The target is a cupin from the bacterium Streptomyces caatingaensis, and the sequence used here may be one domain of a longer protein. Cupins are a large family of proteins built around a small β-barrel. The binder is a nanobody, a single antibody domain that reaches its target mainly through three variable loops, CDR1, CDR2 and CDR3. Every structure here, and the effect of every replacement, is computed by a prediction model, and no experiment confirms any of it.

Target sequence: MALRDVAANRRRGGEMQVLLSPKTVGCATGFFGQLTLTPGEFVSEHYHPYSEEYLFVIEGALKVRLNGEQEVELAVGEGIVVPIGVRHRVTHSGSVRARAVFQLAPLAPRPDLGHVDTEPAPRAAEPVPDVGGTR

Starting nanobody sequence: QVQLQESGGGLVQAGGSLRLSCAASGSTSSISITGWYRQAPGKLRELVAAIGSDGDTLYADSVKGRFTISRDNAKNTVYLQMNSLKAEDTAVYYCNALVSRRFGFDQYWGQGTQVTVSS

Computed backbone of the complex, before any changes:
């Protein structure tokens, strides 16, 4: 699968492309993709009720605010795990485009149960990404 | 560095109440988030409630209005008050503590306590 073949989801801000998932490649345990943020962009606060999220920066820099308190800045080559149930908000840092890869596992029982917003999503009318995998 | 000891599980009738306790020992001042999670047989572990060091709380939608998380700092203990219990609340309940570090958290888990809700 190539990024150019995957539509970006912008529901919570930025551009999120789910590249590897049950829907795209028939995997069983999780999904993987890329997040792109430009200056001024953010991913609105949410948590994952079933999944851990791994995030690894490949270009630029991001800040991750965890549980409304701890802020962690990530530069190229740095990563973080967001535990199950921890609210997180991702903001662009620096002056250039930021890109990170992300992975979530295990899968939620259904894609629509995979995350819970804890602030208004900027584009709430856009559907959540359909990563596949059914109950 | 952090040890968690859960107590208060047991058998309770539907509509009843139960209070779980999670006593923390060791390097407790470095705990950023304490949470309750649950896992029923054949299901995934899921968040129930969490409380941050600043007192902010978070609840799963399925328990809002019925469960209350609270903390007693003098005892290093976090409580989960569970009211209006339903059969679907039957699970092993786990306490979790997250200790901040520069890039994320160290996680510590209790052994779990069984909650069984009978009709």
């Amino acid at each position: 699968m190539a990024l150019r073949d995957v539509a970006a989801n912008r529901r919570r801000g930025g551009e999120m492309q789910v590249l590897l998932s049950p829907k795209t490649v028939g995997c069983a345990t999780g999904f993987f993709g890329q997040l792109t943020l430009t200056p001024g962009e953010f991913v609105s606060e949410h948590y994952h009720p079933y999944s851990e999220e791994y995030l690894f920066v490949i270009e630029g820099a991001l800040k991750v605010r965890l549980n409304g308190e701890q802020e962690v800045e990530l530069a190229v080559g740095e990563g973080i795990v967001v535990p199950i149930g921890v609210r997180h908000r991702v903001t662009h840092s620096g002056s250039v485009r930021a890109r990170a890869v992300f992975q979530l596992a295990p899968l939620a029982p259904r894609p629509d149960l995979g995350h819970v917003d804890t602030e208004p999503a900027p584009r709430a009318a856009e559907p959540v990404p359909d990563v596949g995998g059914t109950r | 560095q952090v040890q968690l000891q859960e107590s208060g599980g047991g058998l309770v009738q539907a509509g009843g109440s139960l209070r779980l306790s999670c006593a923390a020992s060791g390097s407790t001042s470095s705990i950023s988030i304490t949470g309750w999670y649950r896992q029923a047989p054949g299901k995934l572990r899921e968040l129930v409630a969490a409380i941050g060091s600043d007192g902010d709380t978070l609840y799963a939608d399925s328990v809002k209005g019925r469960f209350t998380i609270s903390r007693d700092n003098a005892k290093n203990t976090v409580y989960l008050q569970m009211n209006s219990l339903k059969a679907e609340d039957t699970a092993v309940y786990y306490c979790n503590a997250l200790v901040s570090r520069r890039f994320g958290f160290d996680q510590y888990w209790g052994q779990g306590t069984q909650v069984t809700v009978s009709s």

Both chains are numbered sequentially from their first residue, so the nanobody numbers don't follow an antibody scheme.

The site on the target combines strands and loops. The strands supply the greasy residues Leu66, Val72, Leu74 and Ile80, along with the acids Glu52, Glu69, Glu73 and Glu78 and the polar Gln70. The loops supply Tyr47, Tyr50, Asn67, Pro83, Ile84, Gly85, Val86 and Arg87, and a proline-rich stretch around Pro106 and Pro109.

In the starting design, the nanobody's framework covers much of the loop side. Its Tyr37 hydrogen-bonds to the backbone of target Ile84, Leu44 sits against Tyr50, Pro106 and Pro109, Glu46 hydrogen-bonds to Tyr50, and Leu47 lies on Tyr47 and Gly85. CDR3 covers the strands: Phe103 rests on Val72, Leu74 and Glu78, Phe105 on Leu66 and Pro83, and Ser100 hydrogen-bonds to Gln70. In CDR2, Asp56 forms a salt bridge with target Arg87, while Asp54 lies close to Glu69, an acid facing an acid.

The first candidate makes two replacements in CDR1, glutamine in place of Ser32 and arginine in place of Ile33. In the starting design Ser32 has no lasting contact with the target, and Ile33 packs against Asn67 and Val86. The Gln32 and Arg33 variant is predicted to bind more strongly, and it becomes the parent. Arg33 now hydrogen-bonds to the backbone of Gly85, while Gln32 only grazes Asn67, Glu69 and Gln70. Binder Leu98 loses its packing on Pro83. A likely reason is that arginine can form a polar contact that isoleucine cannot, though the two replacements arrive together and their shares can't be separated.

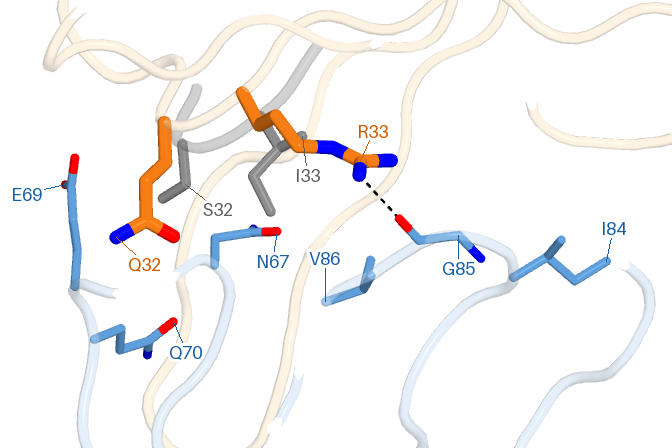
Arginine in place of Ile33 and glutamine in place of Ser32, with the old side chains gray, the new ones orange and target residues Asn67, Glu69, Gln70, Ile84, Gly85 and Val86 blue. In every panel, a dashed line is a polar contact in that particular model; the discussion ignores those that don't recur across predictions.

The next candidate changes two CDR3 residues, with phenylalanine in place of Leu98 and tyrosine in place of Phe103. In the parent, Leu98 makes only slight contact with Asn67 and Val86, while Phe103 lies against Val72, Leu74 and Glu78. Phe98 with Tyr103: a much worse binder, by prediction. The parent stays. The model doesn't settle on a reliable placement for this variant, so its new contacts can't be read, and neither replacement can be singled out as the cause.

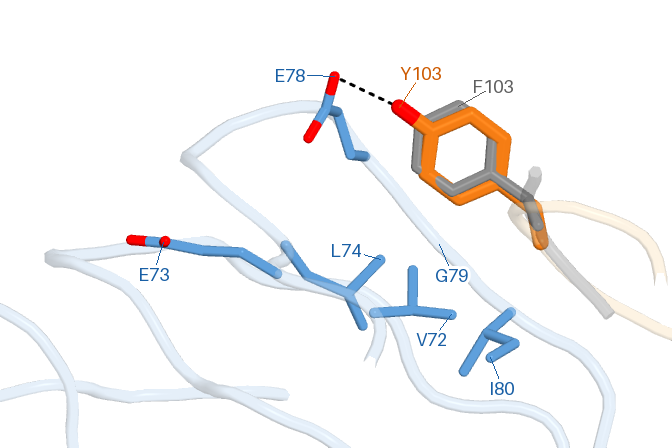
Tyrosine in place of Phe103, near target residues Val72, Glu73, Leu74, Glu78, Gly79 and Ile80.

Further along CDR3, the following candidate puts tyrosine in place of Phe105, whose ring packs on Leu66 and Pro83. Here's my read on Tyr105: probably a gain in predicted affinity. It joins the parent. The new ring keeps the same two neighbors. Elsewhere, Arg33 picks up packing on Asn67, and the backbone hydrogen bond to Gln70 passes from Arg101 to Gly104. The ring's own contacts don't explain the predicted gain; the added hydroxyl or these small shifts may contribute.

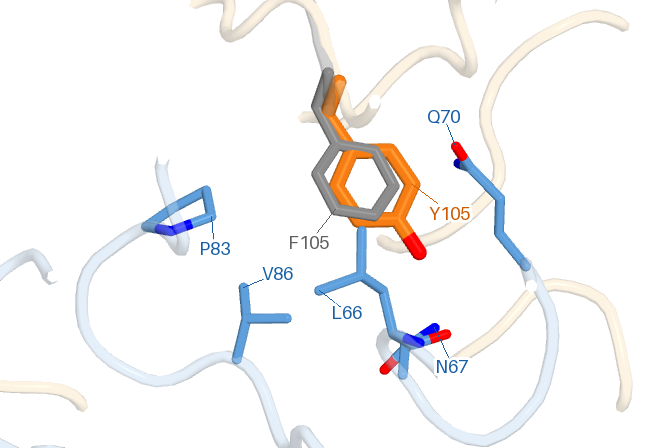
Tyrosine in place of Phe105, near target residues Leu66, Asn67, Gln70, Pro83 and Val86.

Another candidate combines glycine in place of Ser53 in CDR2 with isoleucine in place of Leu98 in CDR3. Both old residues sit at the margin of the interface: Ser53 brushes Glu69, and Leu98 brushes Val86. The binder with Gly53 and Ile98 should, on the prediction, bind the target far less avidly than the parent, which is kept. No trustworthy placement emerges for the variant. Such light contacts don't account for so large a predicted loss, and the pair leaves its source open.

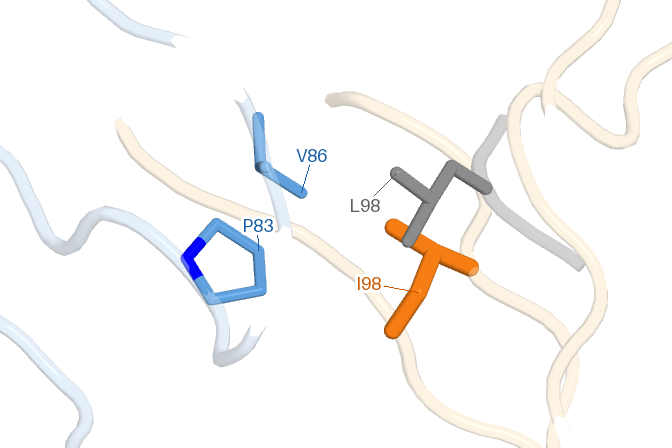
Isoleucine in place of Leu98, near target residues Pro83 and Val86.

The next pair is phenylalanine in place of Leu58 in CDR2 and lysine in place of Arg102 in CDR3. Leu58 packs on target Tyr47, and Arg102 has only passing contact with Gln70 and Val72. The Phe58 and Lys102 variant is predicted to bind far less strongly, so the parent is unchanged. Its position on the target is too uncertain to show what the new side chains do. Lysine keeps the positive charge of arginine, so charge alone offers no explanation, and this candidate can't say which replacement matters.

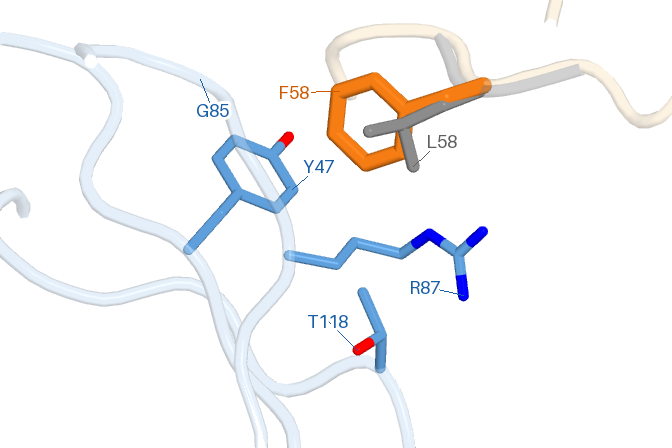
Phenylalanine in place of Leu58, laid onto the earlier design's pose, near target residues Tyr47, Gly85, Arg87 and Thr118.

Position 105 comes up again, this time with asparagine in place of Tyr105. The tyrosine ring packs on Leu66 and Pro83. Asn105: a much worse binder, by prediction. The parent carries on. The variant has no dependable modelled placement, but the replacement stands alone, so the predicted loss belongs to it. Asparagine is small and polar, and it probably can't replace an aromatic ring against a leucine and a proline.

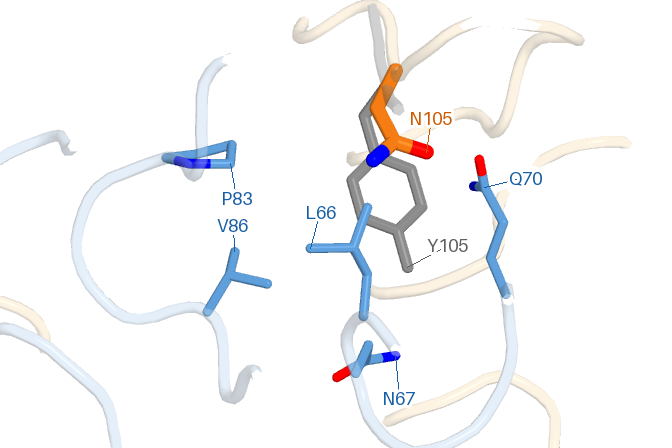
Asparagine in place of Tyr105, laid onto the earlier design's pose, near target residues Leu66, Asn67, Gln70, Pro83 and Val86.

One candidate carries phenylalanine in place of Leu58 as its only change. As before, the leucine packs on Tyr47 of the target. Here's my read on Phe58: probably a large loss in predicted affinity. The parent keeps its leucine. This isolates the replacement seen earlier beside Lys102 and shows that Phe58 is enough by itself to bring a large predicted loss. The modelled placement is again unreliable, but phenylalanine is bulkier than leucine, and the extra size may not fit here.

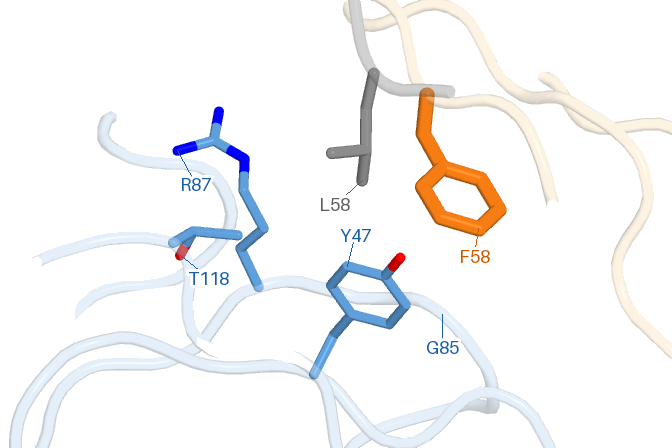
Phenylalanine in place of Leu58 as a single replacement, near target residues Tyr47, Gly85, Arg87 and Thr118.

The next candidate puts leucine in place of Arg33 and glycine in place of Leu58. Arg33 packs on Asn67 and hydrogen-bonds to the backbone of Gly85, and Leu58 packs on Tyr47. The binder with Leu33 and Gly58 should bind the target far less avidly than the parent, according to the model, and isn't carried forward. Its contacts can't be read with confidence. Leucine can't make arginine's side-chain hydrogen bond, and glycine has no side chain to pack, so either change could plausibly hurt.

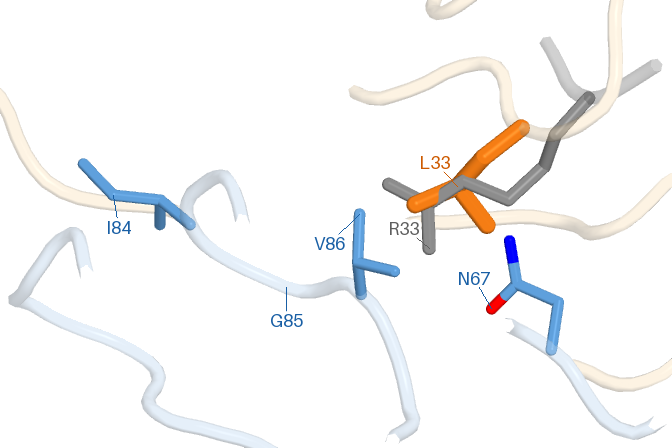
Leucine in place of Arg33, near target residues Asn67, Ile84, Gly85 and Val86.

In CDR3, methionine takes the place of Gly104, a residue that meets the target through a backbone hydrogen bond to Gln70. The Met104 variant is predicted to bind far less strongly, and the parent keeps its glycine. The methionine side chain finds no lasting contact, and the backbone hydrogen bond to Gln70 shifts to Arg101. Since a bond to Gln70 survives, its loss isn't the explanation; more likely, the loop has little room for a side chain at this point.

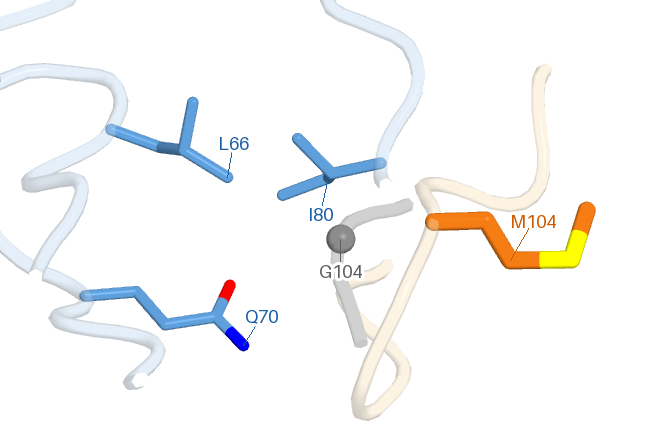
Methionine in place of Gly104, near target residues Leu66, Gln70 and Ile80.

Two CDR3 positions change together in the next candidate, with valine in place of Leu98 and tyrosine in place of Phe103. Leu98 touches Val86 only lightly, while Phe103 packs on Val72 and Leu74. Val98 with Tyr103: a much worse binder, by prediction. The parent stands. The placement is too uncertain to interpret. Tyr103 has now appeared twice, each time beside a change at 98, so its own effect stays unknown; its polar hydroxyl may sit poorly near Val72 and Leu74.

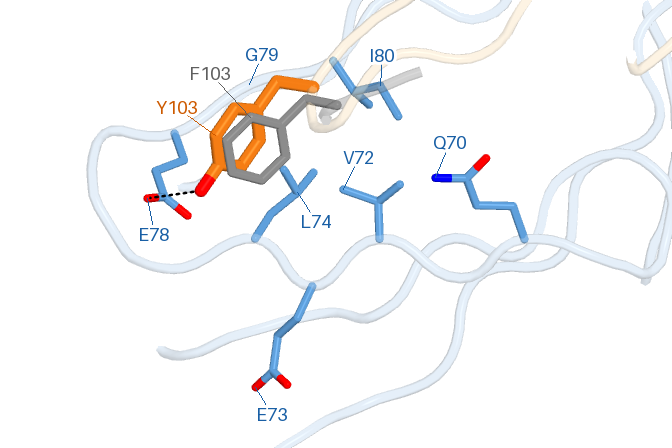
Tyrosine in place of Phe103, near target residues Gln70, Val72, Glu73, Leu74, Glu78, Gly79 and Ile80.

Glycine in place of Arg33 and phenylalanine in place of Leu58 make up the following candidate. The arginine contributes its packing on Asn67 and its hydrogen bond to the backbone of Gly85, and the leucine its packing on Tyr47. Here's my read on Gly33 with Phe58: probably a large loss in predicted affinity. The parent is retained. No firm placement is available. Phe58 alone already brings a large predicted loss, so this result says little about Gly33, although glycine does remove everything the arginine side chain offers.

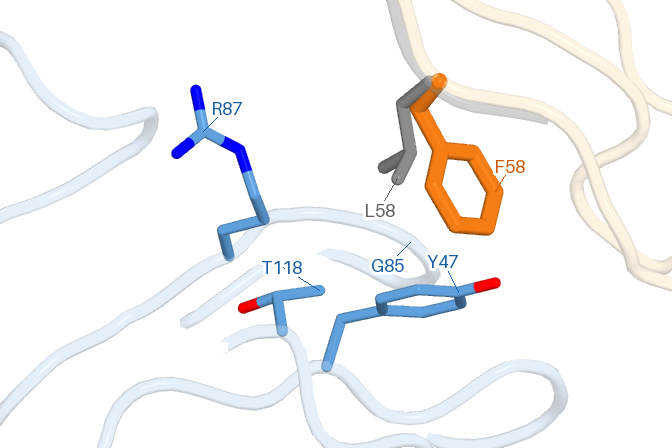
Phenylalanine in place of Leu58, laid onto the earlier design's pose, near target residues Tyr47, Gly85, Arg87 and Thr118.

The next replacement is valine in place of Gly104, where the glycine backbone hydrogen-bonds to Gln70. The binder with Val104 should bind the target far less avidly than the parent, again as a prediction, and the glycine stays. Valine gains no steady contact, and Arg101 takes over the backbone hydrogen bond to Gln70, just as it does with methionine. Two side chains of different shape meet the same predicted fate, which fits the idea that added bulk is the problem.

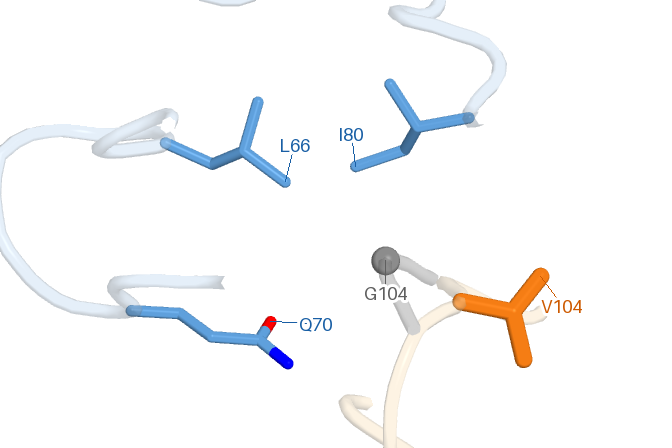
Valine in place of Gly104, near target residues Leu66, Gln70 and Ile80.

Asparagine in place of Ser53 and tyrosine in place of Leu98 come next. Ser53 lightly touches Glu69, and Leu98 lightly touches Val86. The Asn53 and Tyr98 variant is predicted to bind far less strongly, leaving the parent as it is. The model can't place it securely. As with the earlier pair at these positions, the parent's faint contacts don't explain the size of the predicted loss, and the two effects can't be told apart.

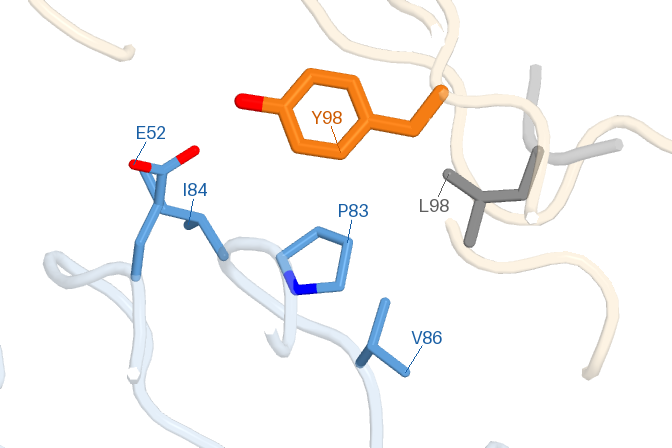
Tyrosine in place of Leu98, near target residues Glu52, Pro83, Ile84 and Val86.

In CDR2, the next candidate has glutamate in place of Asp54 and tyrosine in place of Asp56. Asp54 sits near the like-charged Glu69, and Asp56 forms a salt bridge with Arg87. Glu54 with Tyr56: a worse binder, by prediction, though the drop is smaller than the earlier ones. The parent holds. Glu54 still places a negative charge near Glu69, while Tyr56 packs on Arg87 without the salt bridge. Losing that pairing of opposite charges is a plausible cause, but the replacements aren't tested separately.

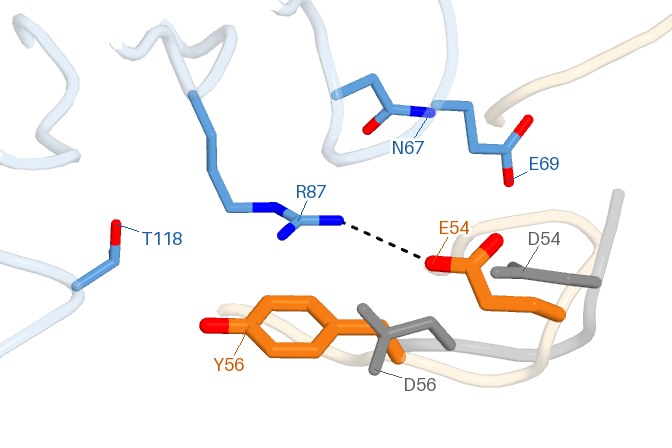
Glutamate in place of Asp54 and tyrosine in place of Asp56, near target residues Asn67, Glu69, Arg87 and Thr118.

Alanine in place of Tyr105 removes the ring that packs on Leu66 and Pro83. Here's my read on Ala105: probably a large loss in predicted affinity. The parent keeps its tyrosine. The variant's placement isn't dependable, but this is a single replacement, and alanine is far too small to fill the space of an aromatic ring. That agrees with the asparagine result.

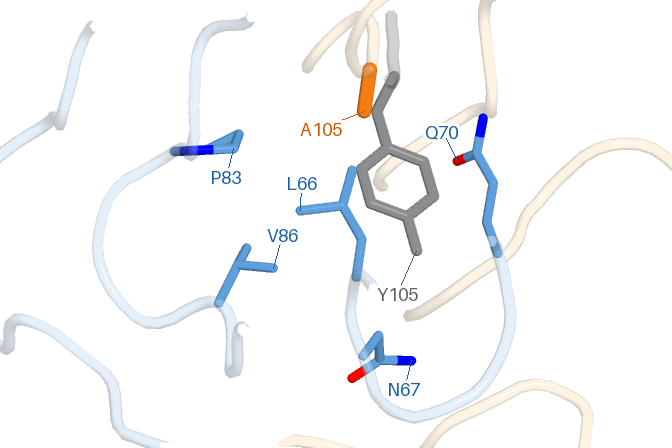
Alanine in place of Tyr105, near target residues Leu66, Asn67, Gln70, Pro83 and Val86.

Another candidate joins asparagine in place of Asp54 with methionine in place of Phe103. Asp54 has its charge close to that of Glu69, and Phe103 packs on Val72 and Leu74. The binder with Asn54 and Met103 should bind the target more avidly than the parent, by prediction, and it takes over as the parent. Asn54 now hydrogen-bonds to Glu69 and packs on it, and Met103 packs on Val72 and Glu78. Removing a like charge beside Glu69 is a likely help, but Met103 may contribute too.

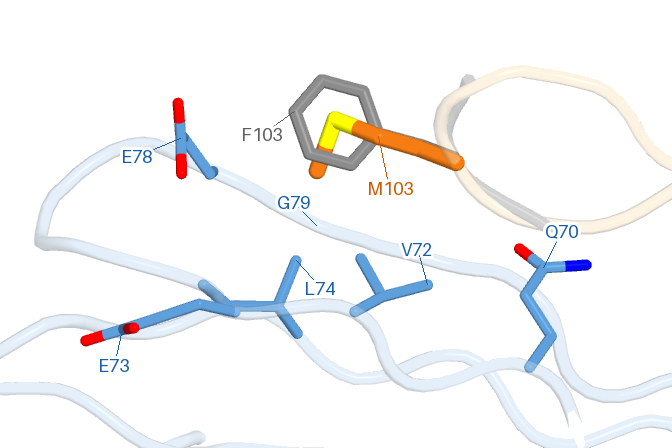
Methionine in place of Phe103, near target residues Gln70, Val72, Glu73, Leu74, Glu78 and Gly79.

This candidate is the overall best. It differs from the starting design by Gln32, Arg33, Asn54, Met103 and Tyr105, and its predicted improvement over that design is large. The model is moderately confident in its interface.

Final nanobody sequence: QVQLQESGGGLVQAGGSLRLSCAASGSTSSIQRTGWYRQAPGKLRELVAAIGSNGDTLYADSVKGRFTISRDNAKNTVYLQMNSLKAEDTAVYYCNALVSRRMGYDQYWGQGTQVTVSS

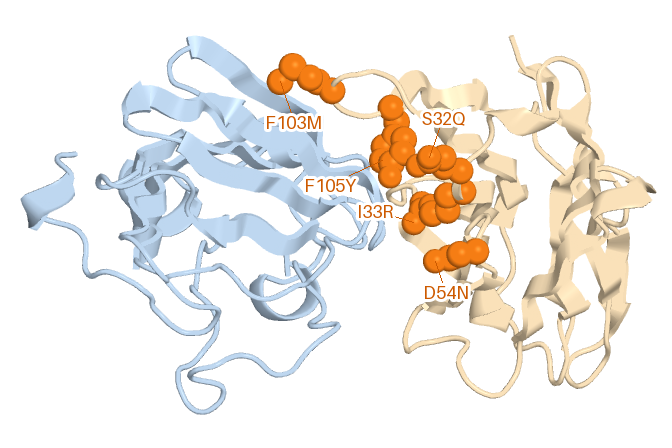
The whole final complex, with the target pale blue, the binder pale orange and the side chains that differ from the starting design shown as orange spheres.

The predictions favor a binder that lays greasy and aromatic side chains over the target's strands and nearby prolines, and meets the loops and acids with suitable polar groups. The clearest lessons come from single replacements. Position 105 wants an aromatic ring against Leu66 and Pro83: tyrosine is favored over phenylalanine, and the small asparagine and alanine are strongly disfavored. Position 58 wants leucine beside Tyr47, since phenylalanine alone is costly; glycine also fares badly, but only alongside a change at 33. Position 104 wants glycine, with both methionine and valine strongly disfavored.

Other lessons are less certain. Arginine at 33 suits the backbone of Gly85 and the side chain of Asn67, though it arrives with Gln32, and its replacements always come with a change at 58. Near Glu69, a neutral residue that can hydrogen-bond, such as Asn54, looks better than an acid, while the acid at 56 may help by facing Arg87, although that salt bridge isn't among the final design's main contacts. Position 103 accepts methionine against Val72 and Glu78; tyrosine there appears only in poor pairings. Every change at 53 or 98 also belongs to a poor pair, so leaving Ser53 and Leu98 alone is the cautious choice, and lysine at 102 remains unresolved. The framework residues Tyr37, Leu44, Glu46 and Leu47 hold the loop side from start to finish and are never varied, so keeping them is prudent rather than proven. What to avoid, on these predictions, is bulk at 58 or 104, the loss of the ring at 105, and negative charge beside Glu69.